Designing a minibinder against a DUF1877 family protein

The target is a DUF1877 family protein with this sequence: MQSLDMRRVPADELERGIAVLEDGFSATLQNEVFRRERAAGTLCSLGEDWTRMNVLLTGEDFPDGLASLPVLGGVHVASFNSQVDIMTWLDADRVREAHAYLDGIDFDDCFERRRKQLVYFPDDVSYLSTELRRLLGDMQRFYALAAAAGEAVVKRVYE

The starting design is a 72-residue minibinder: SFRGMSFEELLEILREDDPEYYERLIEILEEMDLGGASEVEKEAENNPEIYELVVEVRIRVLVIIQKRRLRR

Predicted complex (target, then binder):
């Protein structure tokens, strides 16, 4: 039950270190903060569907290169401990690349090409199509805002 | 749960669900003269190459766990 959240931050915040980046996500543990940041477009949450987003966008569980940037791609935050969440970040240049990549995505084309990989039960097609379309739209808006502001993106997978 | 899994537990999941990757990983660890999971965990703190390998393993296992849930 692992969720992926992303937050856009000023580009210079990446230089302040892992503790500062973790603190930003810790504040969103409060439901009011989480809801406010999501509504403002400061935070984008893929919930538990983030692996489905990789498959939707690329057809692969472990995409690399440009295609990996929107979801979990980026620079890994240096820390090993089984108690620490997986975190990555994109600098402003990589955020602009992720935005450009997402801007070219046609949901209907991707969903139809990936349908067999995404849908295990035929009765789920309508729900999955609706939810993945919404998530793609949320991601596209989030990255557009981050790119326009010259911002970085920090990502966290957590339970 | 994924949180709190040791490197040894991650290896056991890989062995079951992605045995080809598991076998290649074991060969890599042997080439690096790493004899056990606790040694890998200790070395990851001081060796960027070992750190990146551990992160890759964590991500692969995370995806395996998610896929198991989707199929059930």
């Amino acid at each position: 039950m692992q969720s992926l959240d992303m937050r856009r931050v000023p580009a210079d915040e990446l230089e302040r270190g892992i503790a500062v980046l973790e603190d930003g996500f810790s504040a969103t543990l409060q439901n009011e903060v989480f809801r406010r940041e999501r509504a403002a477009g400061t935070l984008c949450s893929l919930g538990e569907d983030w692996t489905r987003m990789n498959v939707l966008l690329t057809g692969e569980d472990f995409p690399d290169g440009l295609a990996s940037l929107p979801v979990l791609g980026g620079v890994h935050v240096a820390s090993f401990n089984s108690q620490v969440d997986i975190m990555t970040w994109l600098d402003a240049d990589r955020v602009r690349e992720a935005h450009a990549y997402l801007d070219g995505i046609d949901f209907d084309d991707c969903f139809e090409r990936r349908r067999k990989q995404l849908v295990y039960f035929p009765d789920d097609v309508s729900y999955l199509s609706t939810e993945l379309r919404r998530l793609l739209g949320d991601m596209q808006r989030f990255y557009a805002l981050a790119a326009a502001a010259g911002e970085a993106v920090v990502k966290r997978v957590y339970e | 749960s994924f949180r709190g899994m040791s490197f040894e537990e991650l290896l056991e999941i890989l062995r079951e669900d992605d045995p080809e990757y598991y076998e290649r990983l074991i060969e890599i660890l042997e080439e690096m003269d790493l004899g056990g999971a606790s040694e890998v965990e200790k070395e990851a703190e001081n060796n960027p190459e070992i750190y990146e390998l551990v992160v890759e393993v964590r991500i692969r296992v995370l995806v395996i766990i998610q896929k198991r849930r989707l199929r059930r």

The binder lies mainly against target loops, using its fourth helix. Along that helix, Tyr51 and Val54 meet target Phe80, Ile59 and Val63 meet a largely hydrophobic patch including target Trp50, Phe62 and Leu72, and Lys67 pairs with target Asp61. The binder's first residues reach target Glu159.

All structures and effects here come from computational predictions, not measurements. Each trial modifies the best design so far, called the reference.

Trial 1. When it comes to serine 1 to isoleucine, tyrosine 51 to isoleucine and lysine 67 to tyrosine, predicted binding gets worse. No reliable pose emerges. The substitutions remove side chains that hydrogen-bonded to target Glu159 and Val77 and formed a salt bridge with Asp61; any of these losses could matter.

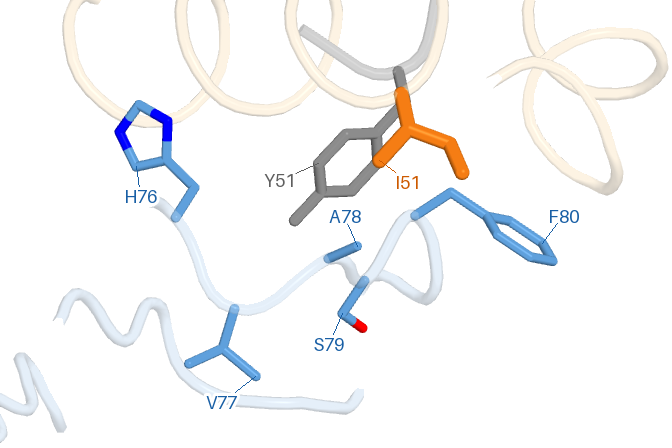
Tyrosine 51 to isoleucine beside target Val77, Ala78 and Phe80, with the old side chain gray, the new one orange and target residues blue. Only one of the repeated predictions is pictured each time, with dashes for its possible hydrogen bonds; the discussion ignores those that don't recur across predictions.

Trial 2. For phenylalanine 2 to asparagine, arginine 60 to asparagine and leucine 62 to methionine, the computed result is a large loss relative to the reference. The original residues lay against target Ile86, Phe62 and Trp50, respectively. Nonpolar packing may suffer, but the pose is too uncertain to tell.

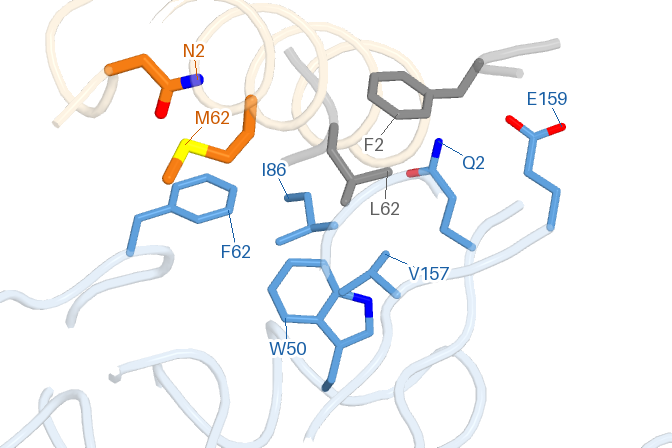
Leucine 62 to methionine and phenylalanine 2 to asparagine near target Gln2, Trp50 and Ile86.

Trial 3. Arginine 3 to tyrosine with valine 55 to isoleucine produces predicted binding about equivalent to the reference. Tyr3 adds contacts with target Gln83 and Asp85, and Ile55 still meets His76. Binder Phe2 and Arg58 each lose a hydrogen bond, perhaps offsetting the additions.

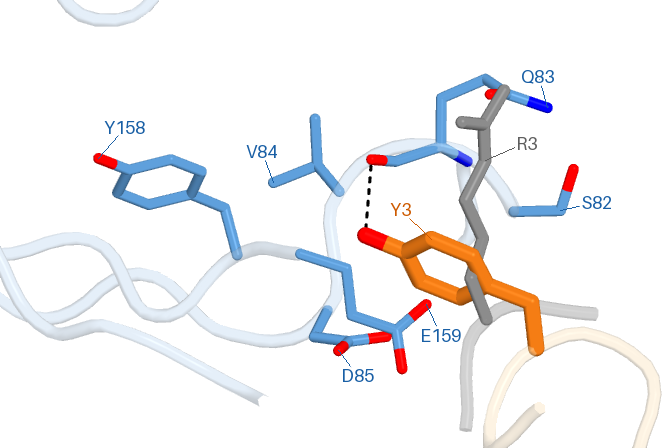
Arginine 3 to tyrosine beside target Gln83, Asp85 and Glu159.

Trial 4. As for phenylalanine 2 to leucine and glutamine 66 to aspartate, the variant is predicted to bind much like the reference. Leu2 gives up packing against target Gln2 and Ile86 but keeps its backbone bond to Glu159. Asp66 hydrogen-bonds to target Thr51 instead of Gln2, exchanging one polar partner for another.

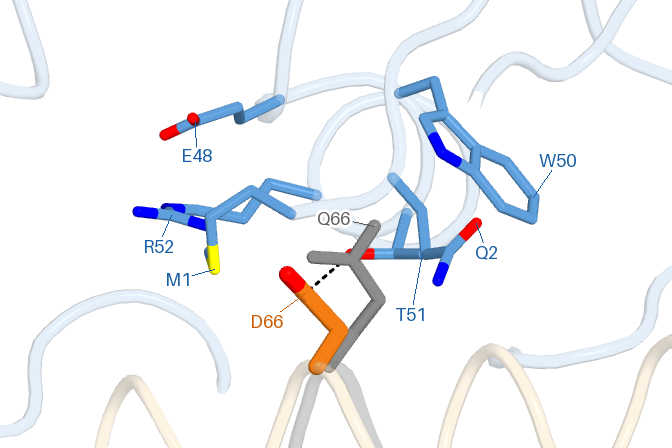
Glutamine 66 to aspartate near target Gln2 and Thr51.

Trial 5. With glycine 4 to histidine and alanine 44 to lysine, modelled association seems to hold. Gly4 only grazed the target, and His4 finds no lasting partner. Lys44 meets target Phe80 as alanine did, plausibly through its hydrocarbon stem, while binder Ser1 loses its bond to Glu159.

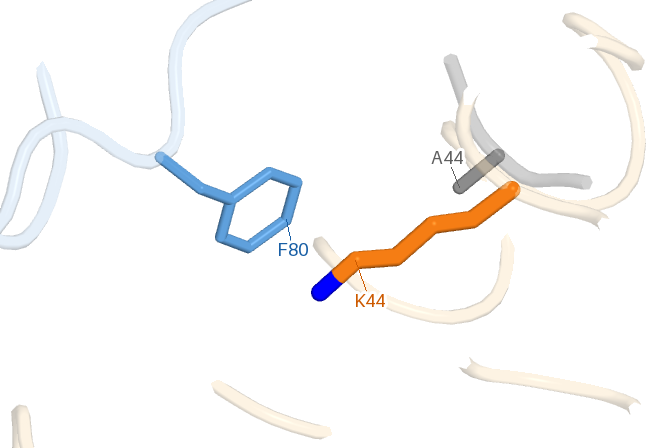
Alanine 44 to lysine beside target Phe80.

Trial 6. Turning to glutamate 45 to tryptophan, glutamate 52 to leucine and arginine 69 to leucine, predicted binding stays about level. Trp45 remains marginal, and the leucines forfeit hydrogen bonds to target His76 and Gln2. Leu69 still touches target Met1, now joined by binder Gln66 and Leu70, which may compensate.

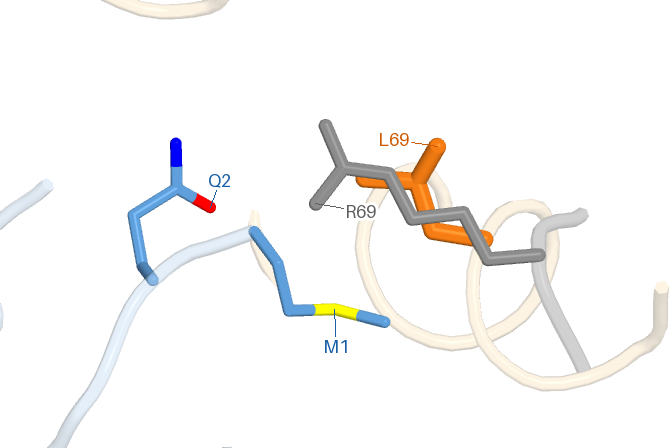
Arginine 69 to leucine near target Met1 and Gln2.

Trial 7. For arginine 3 to lysine, valine 54 to isoleucine and arginine 60 to tryptophan, the computed result is a loss. The old residues contacted target Glu159, Phe80 and Phe62, respectively. Extra bulk at 54 or 60 could crowd the interface, but there is no dependable pose to check.

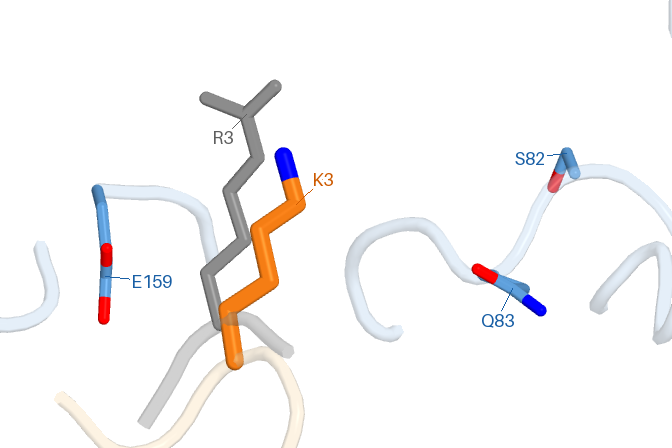
Arginine 3 to lysine near target Gln83 and Glu159.

Trial 8. Glutamate 41 to leucine with isoleucine 65 to glutamate gives roughly equivalent predicted binding. The binder shifts: position 41 leaves target Phe80 for Ser82 and Val84, while position 65 still only brushes Gln2. New contacts around hydrophobic Val84 may balance the three hydrogen bonds lost at target Glu159.

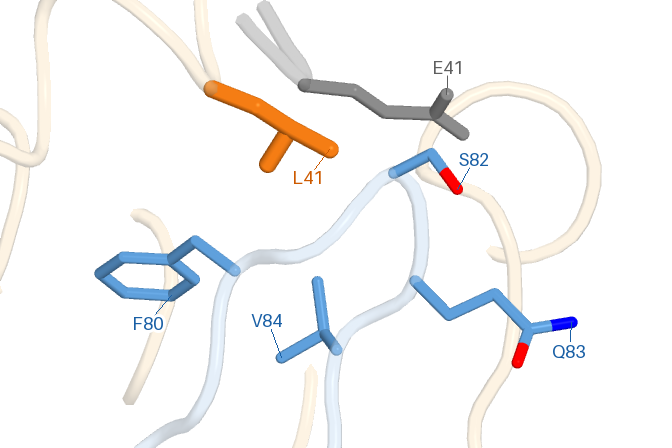
Glutamate 41 to leucine near target Phe80, Ser82 and Val84.

Trial 9. As for valine 63 to threonine, the variant is predicted to bind more loosely, and its placement is uncertain. Val63 rested against target Trp50, Asp61 and Phe62. Threonine has nearly the same shape but replaces a methyl with a hydroxyl, so the likely cost is burying a polar group against aromatic rings.

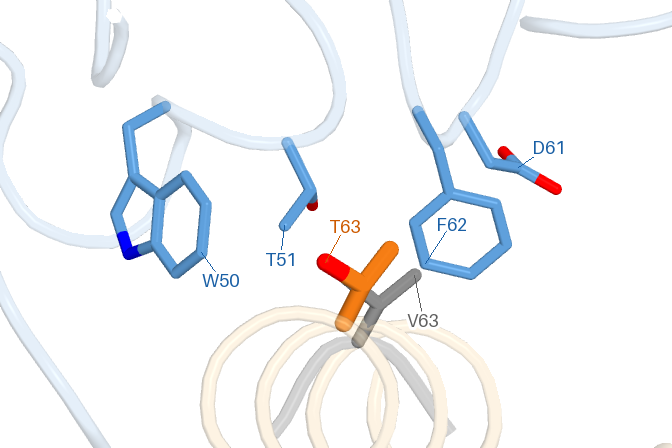
Valine 63 to threonine among target Trp50, Asp61 and Phe62.

Trial 10. With phenylalanine 2 to histidine, arginine 60 to methionine and glutamine 66 to asparagine, modelled association seems to hold. His2 moves its backbone bond to target Gln83, and Asn66 bonds to Glu48 and Thr51 instead of Gln2. Met60 leaves target Phe62, suggesting that this contact is dispensable here.

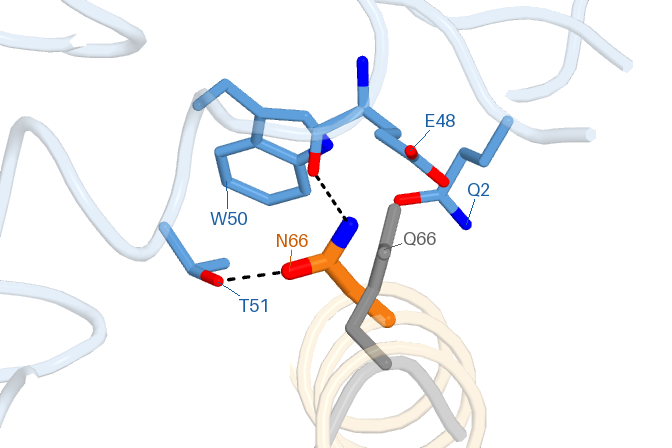
Glutamine 66 to asparagine near target Glu48, Trp50 and Thr51.

Trial 11. When it comes to glycine 4 to tyrosine and leucine 62 to tryptophan, predicted binding gets worse. Leu62 sat among target Gln2, Trp50 and Val157, where tryptophan may not fit. No trustworthy pose results, however, and Tyr4 could share the blame.

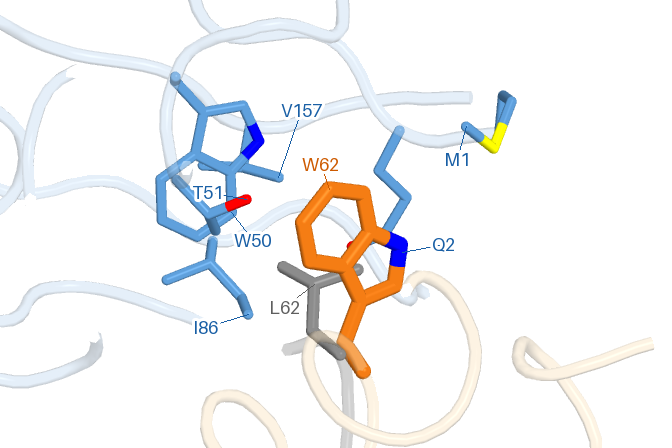
Leucine 62 to tryptophan among target Gln2, Trp50 and Val157.

Trial 12. For tyrosine 21 to lysine and leucine 70 to phenylalanine, the computed result is a gain, and this becomes the reference. Position 21 has no lasting target contact either way, and Phe70 keeps leucine's partners, target Arg52 and Tyr120. Binder Arg58 even loses its bond to Val84, so the contacts do not explain the gain.

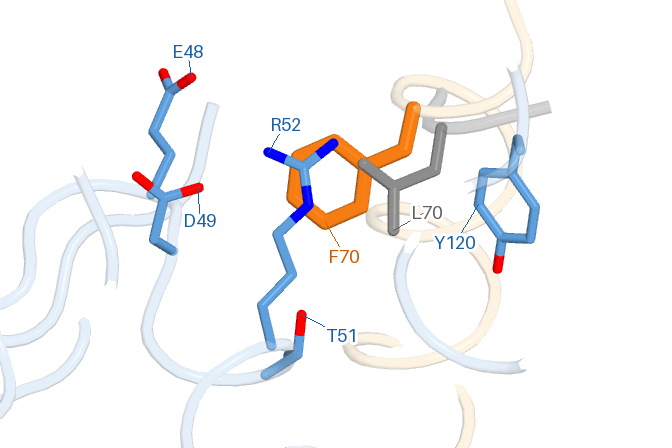
Leucine 70 to phenylalanine beside target Arg52 and Tyr120.

Trial 13. Leucine 62 to alanine, phenylalanine 70 to leucine and arginine 72 to glutamine together produce tighter predicted binding and a new reference, which retains Lys21. Ala62 largely withdraws from target Gln2 and Trp50, the restored Leu70 also reaches Met1, and Gln72 stays peripheral. Binder Gly4 and Arg58 gain bonds to the backbone of target Ser82 and Val84, although Glu52 loses its bond to His76. Less bulk may let the helix settle, but no substitution is isolated.

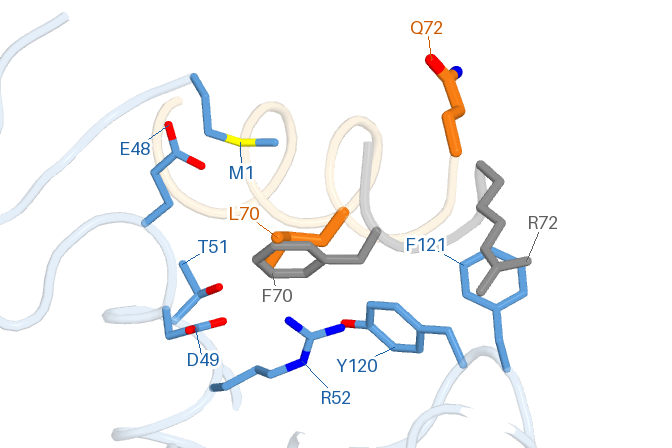
Phenylalanine 70 to leucine and arginine 72 to glutamine near target Met1, Arg52, Tyr120 and Phe121.

Trial 14. As for lysine 67 to arginine, the variant is predicted to bind far more loosely. The salt bridge to target Asp61 survives, but the packing against it disappears, as does binder Arg69's salt bridge to Glu159. Charge alone appears insufficient; arginine's broader tip may fit poorly.

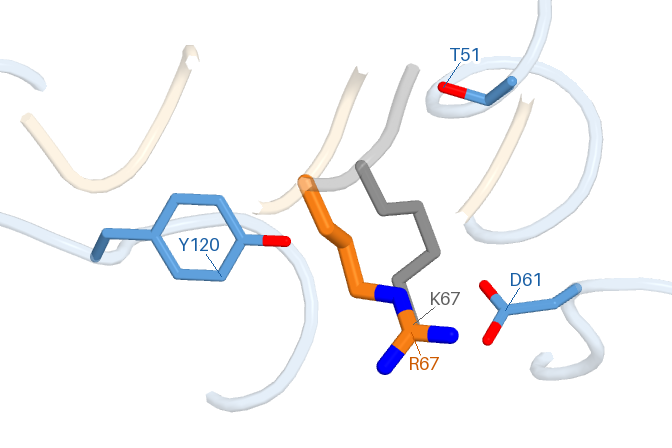
Lysine 67 to arginine near target Thr51, Asp61 and Tyr120.

Trial 15. With serine 1 to leucine, glutamate 45 to leucine and isoleucine 65 to valine, modelled association seems to hold. Leu1 trades a hydrogen bond to target Glu159 for packing against Gln2. Position 45 still meets target Phe80 and position 65 still grazes Gln2, suggesting tolerant edges.

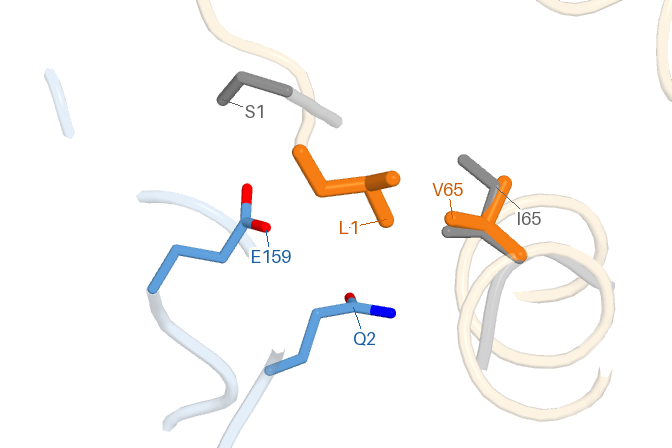
Serine 1 to leucine and isoleucine 65 to valine near target Gln2 and Glu159, with the old binder laid onto the new pose.

Trial 16. Turning to isoleucine 59 to leucine, predicted binding gets better, and this becomes the reference. Position 59 keeps target Leu72 and Ile86 as partners, while binder Val63 exchanges packing on Asp61 for Leu72. Moving the side chain's branch outward plausibly improves the hydrophobic fit.

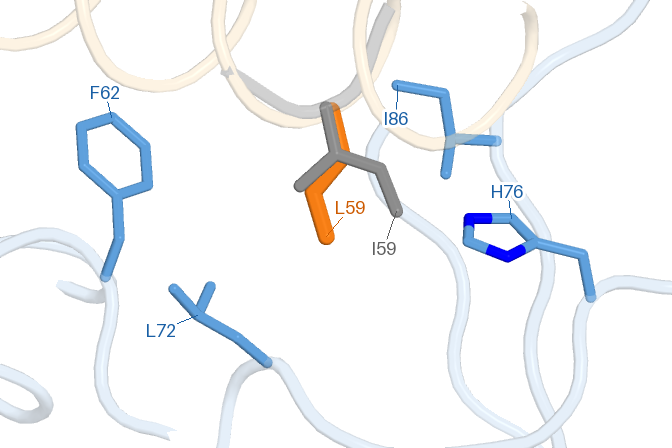
Isoleucine 59 to leucine among target Phe62, Leu72, His76 and Ile86.

Trial 17. For glutamate 56 to lysine, arginine 58 to isoleucine and glutamine 66 to histidine, the computed result is near parity with the reference. Position 56 stays out of contact. Ile58 loses the bond to target Val84 but still packs against Phe80 and Ile86. His66 keeps the bond to target Glu48 and swaps Gln2 for Trp50 as its other hydrogen-bond partner.

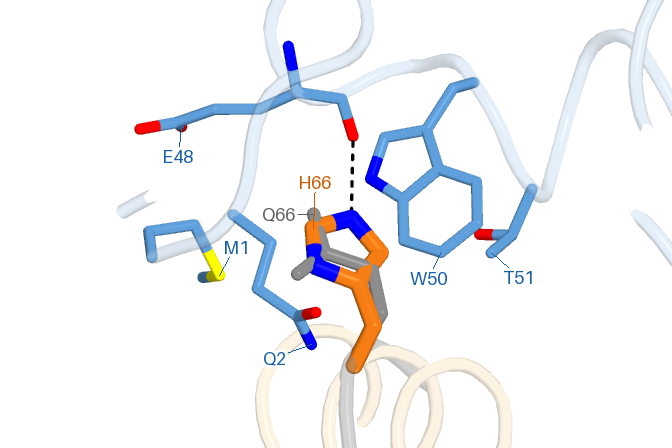
Glutamine 66 to histidine among target Gln2, Glu48 and Trp50.

Trial 18. Glutamate 52 to leucine produces looser predicted binding. Glu52 only skimmed target His76, Leu52 makes no lasting contact, and binder Gly4 loses its backbone bond to Ser82. The effect may be indirect and depend on context, since trial 6 accommodated this substitution alongside others.

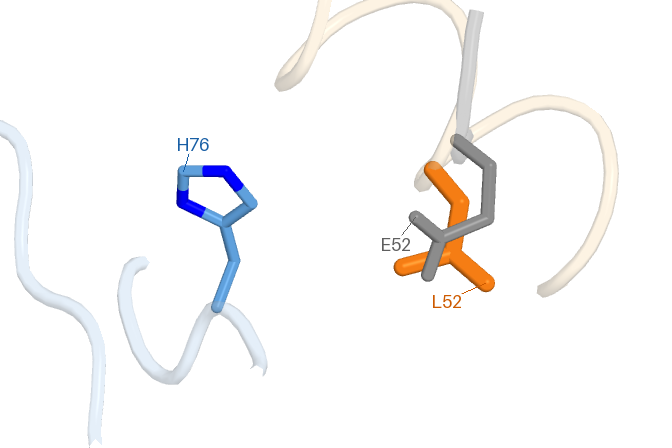
Glutamate 52 to leucine near target His76.

The best design comes from trial 16 and carries Lys21, Leu59, Ala62 and Gln72. It has a confidently modelled interface and is predicted to bind far better than the start.

Its sequence is: SFRGMSFEELLEILREDDPEKYERLIEILEEMDLGGASEVEKEAENNPEIYELVVEVRLRVAVIIQKRRLRQ

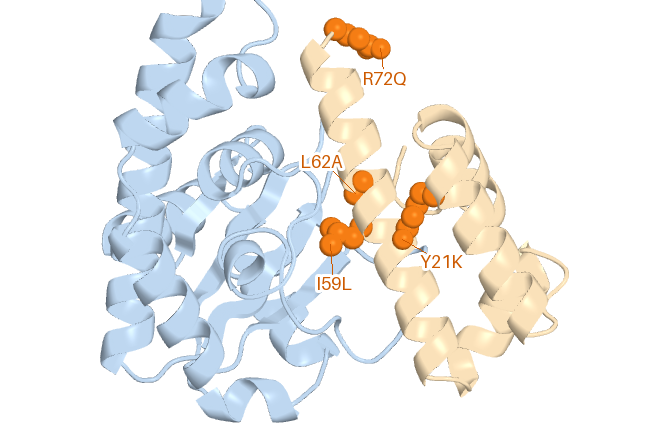
The final complex, with the target pale blue, the binder pale orange and side chains that differ from the start as orange spheres.

The predictions favor a binder whose fourth helix presents closely fitting nonpolar side chains: leucine at 59 against target Leu72 and Ile86, and valine at 63 against Trp50, Phe62 and Leu72. They also favor lysine at 67 opposite target Asp61. Threonine at 63, arginine at 67 and, in the final setting, leucine at 52 are substitutions to avoid.

Evidence elsewhere is less direct. Small alanine at 62 accompanies a predicted gain, whereas methionine and tryptophan appear only in losing combinations. Binder Tyr51, Val54 and Arg58 cover target Phe80, and Leu70 meets Arg52 and Tyr120, though none is tested alone. Position 66 accepts several hydrogen-bonding side chains, and the first few residues tolerate varied contacts. Where the helix fits closely, the predictions favor attention to shape as well as charge and hydrophobicity.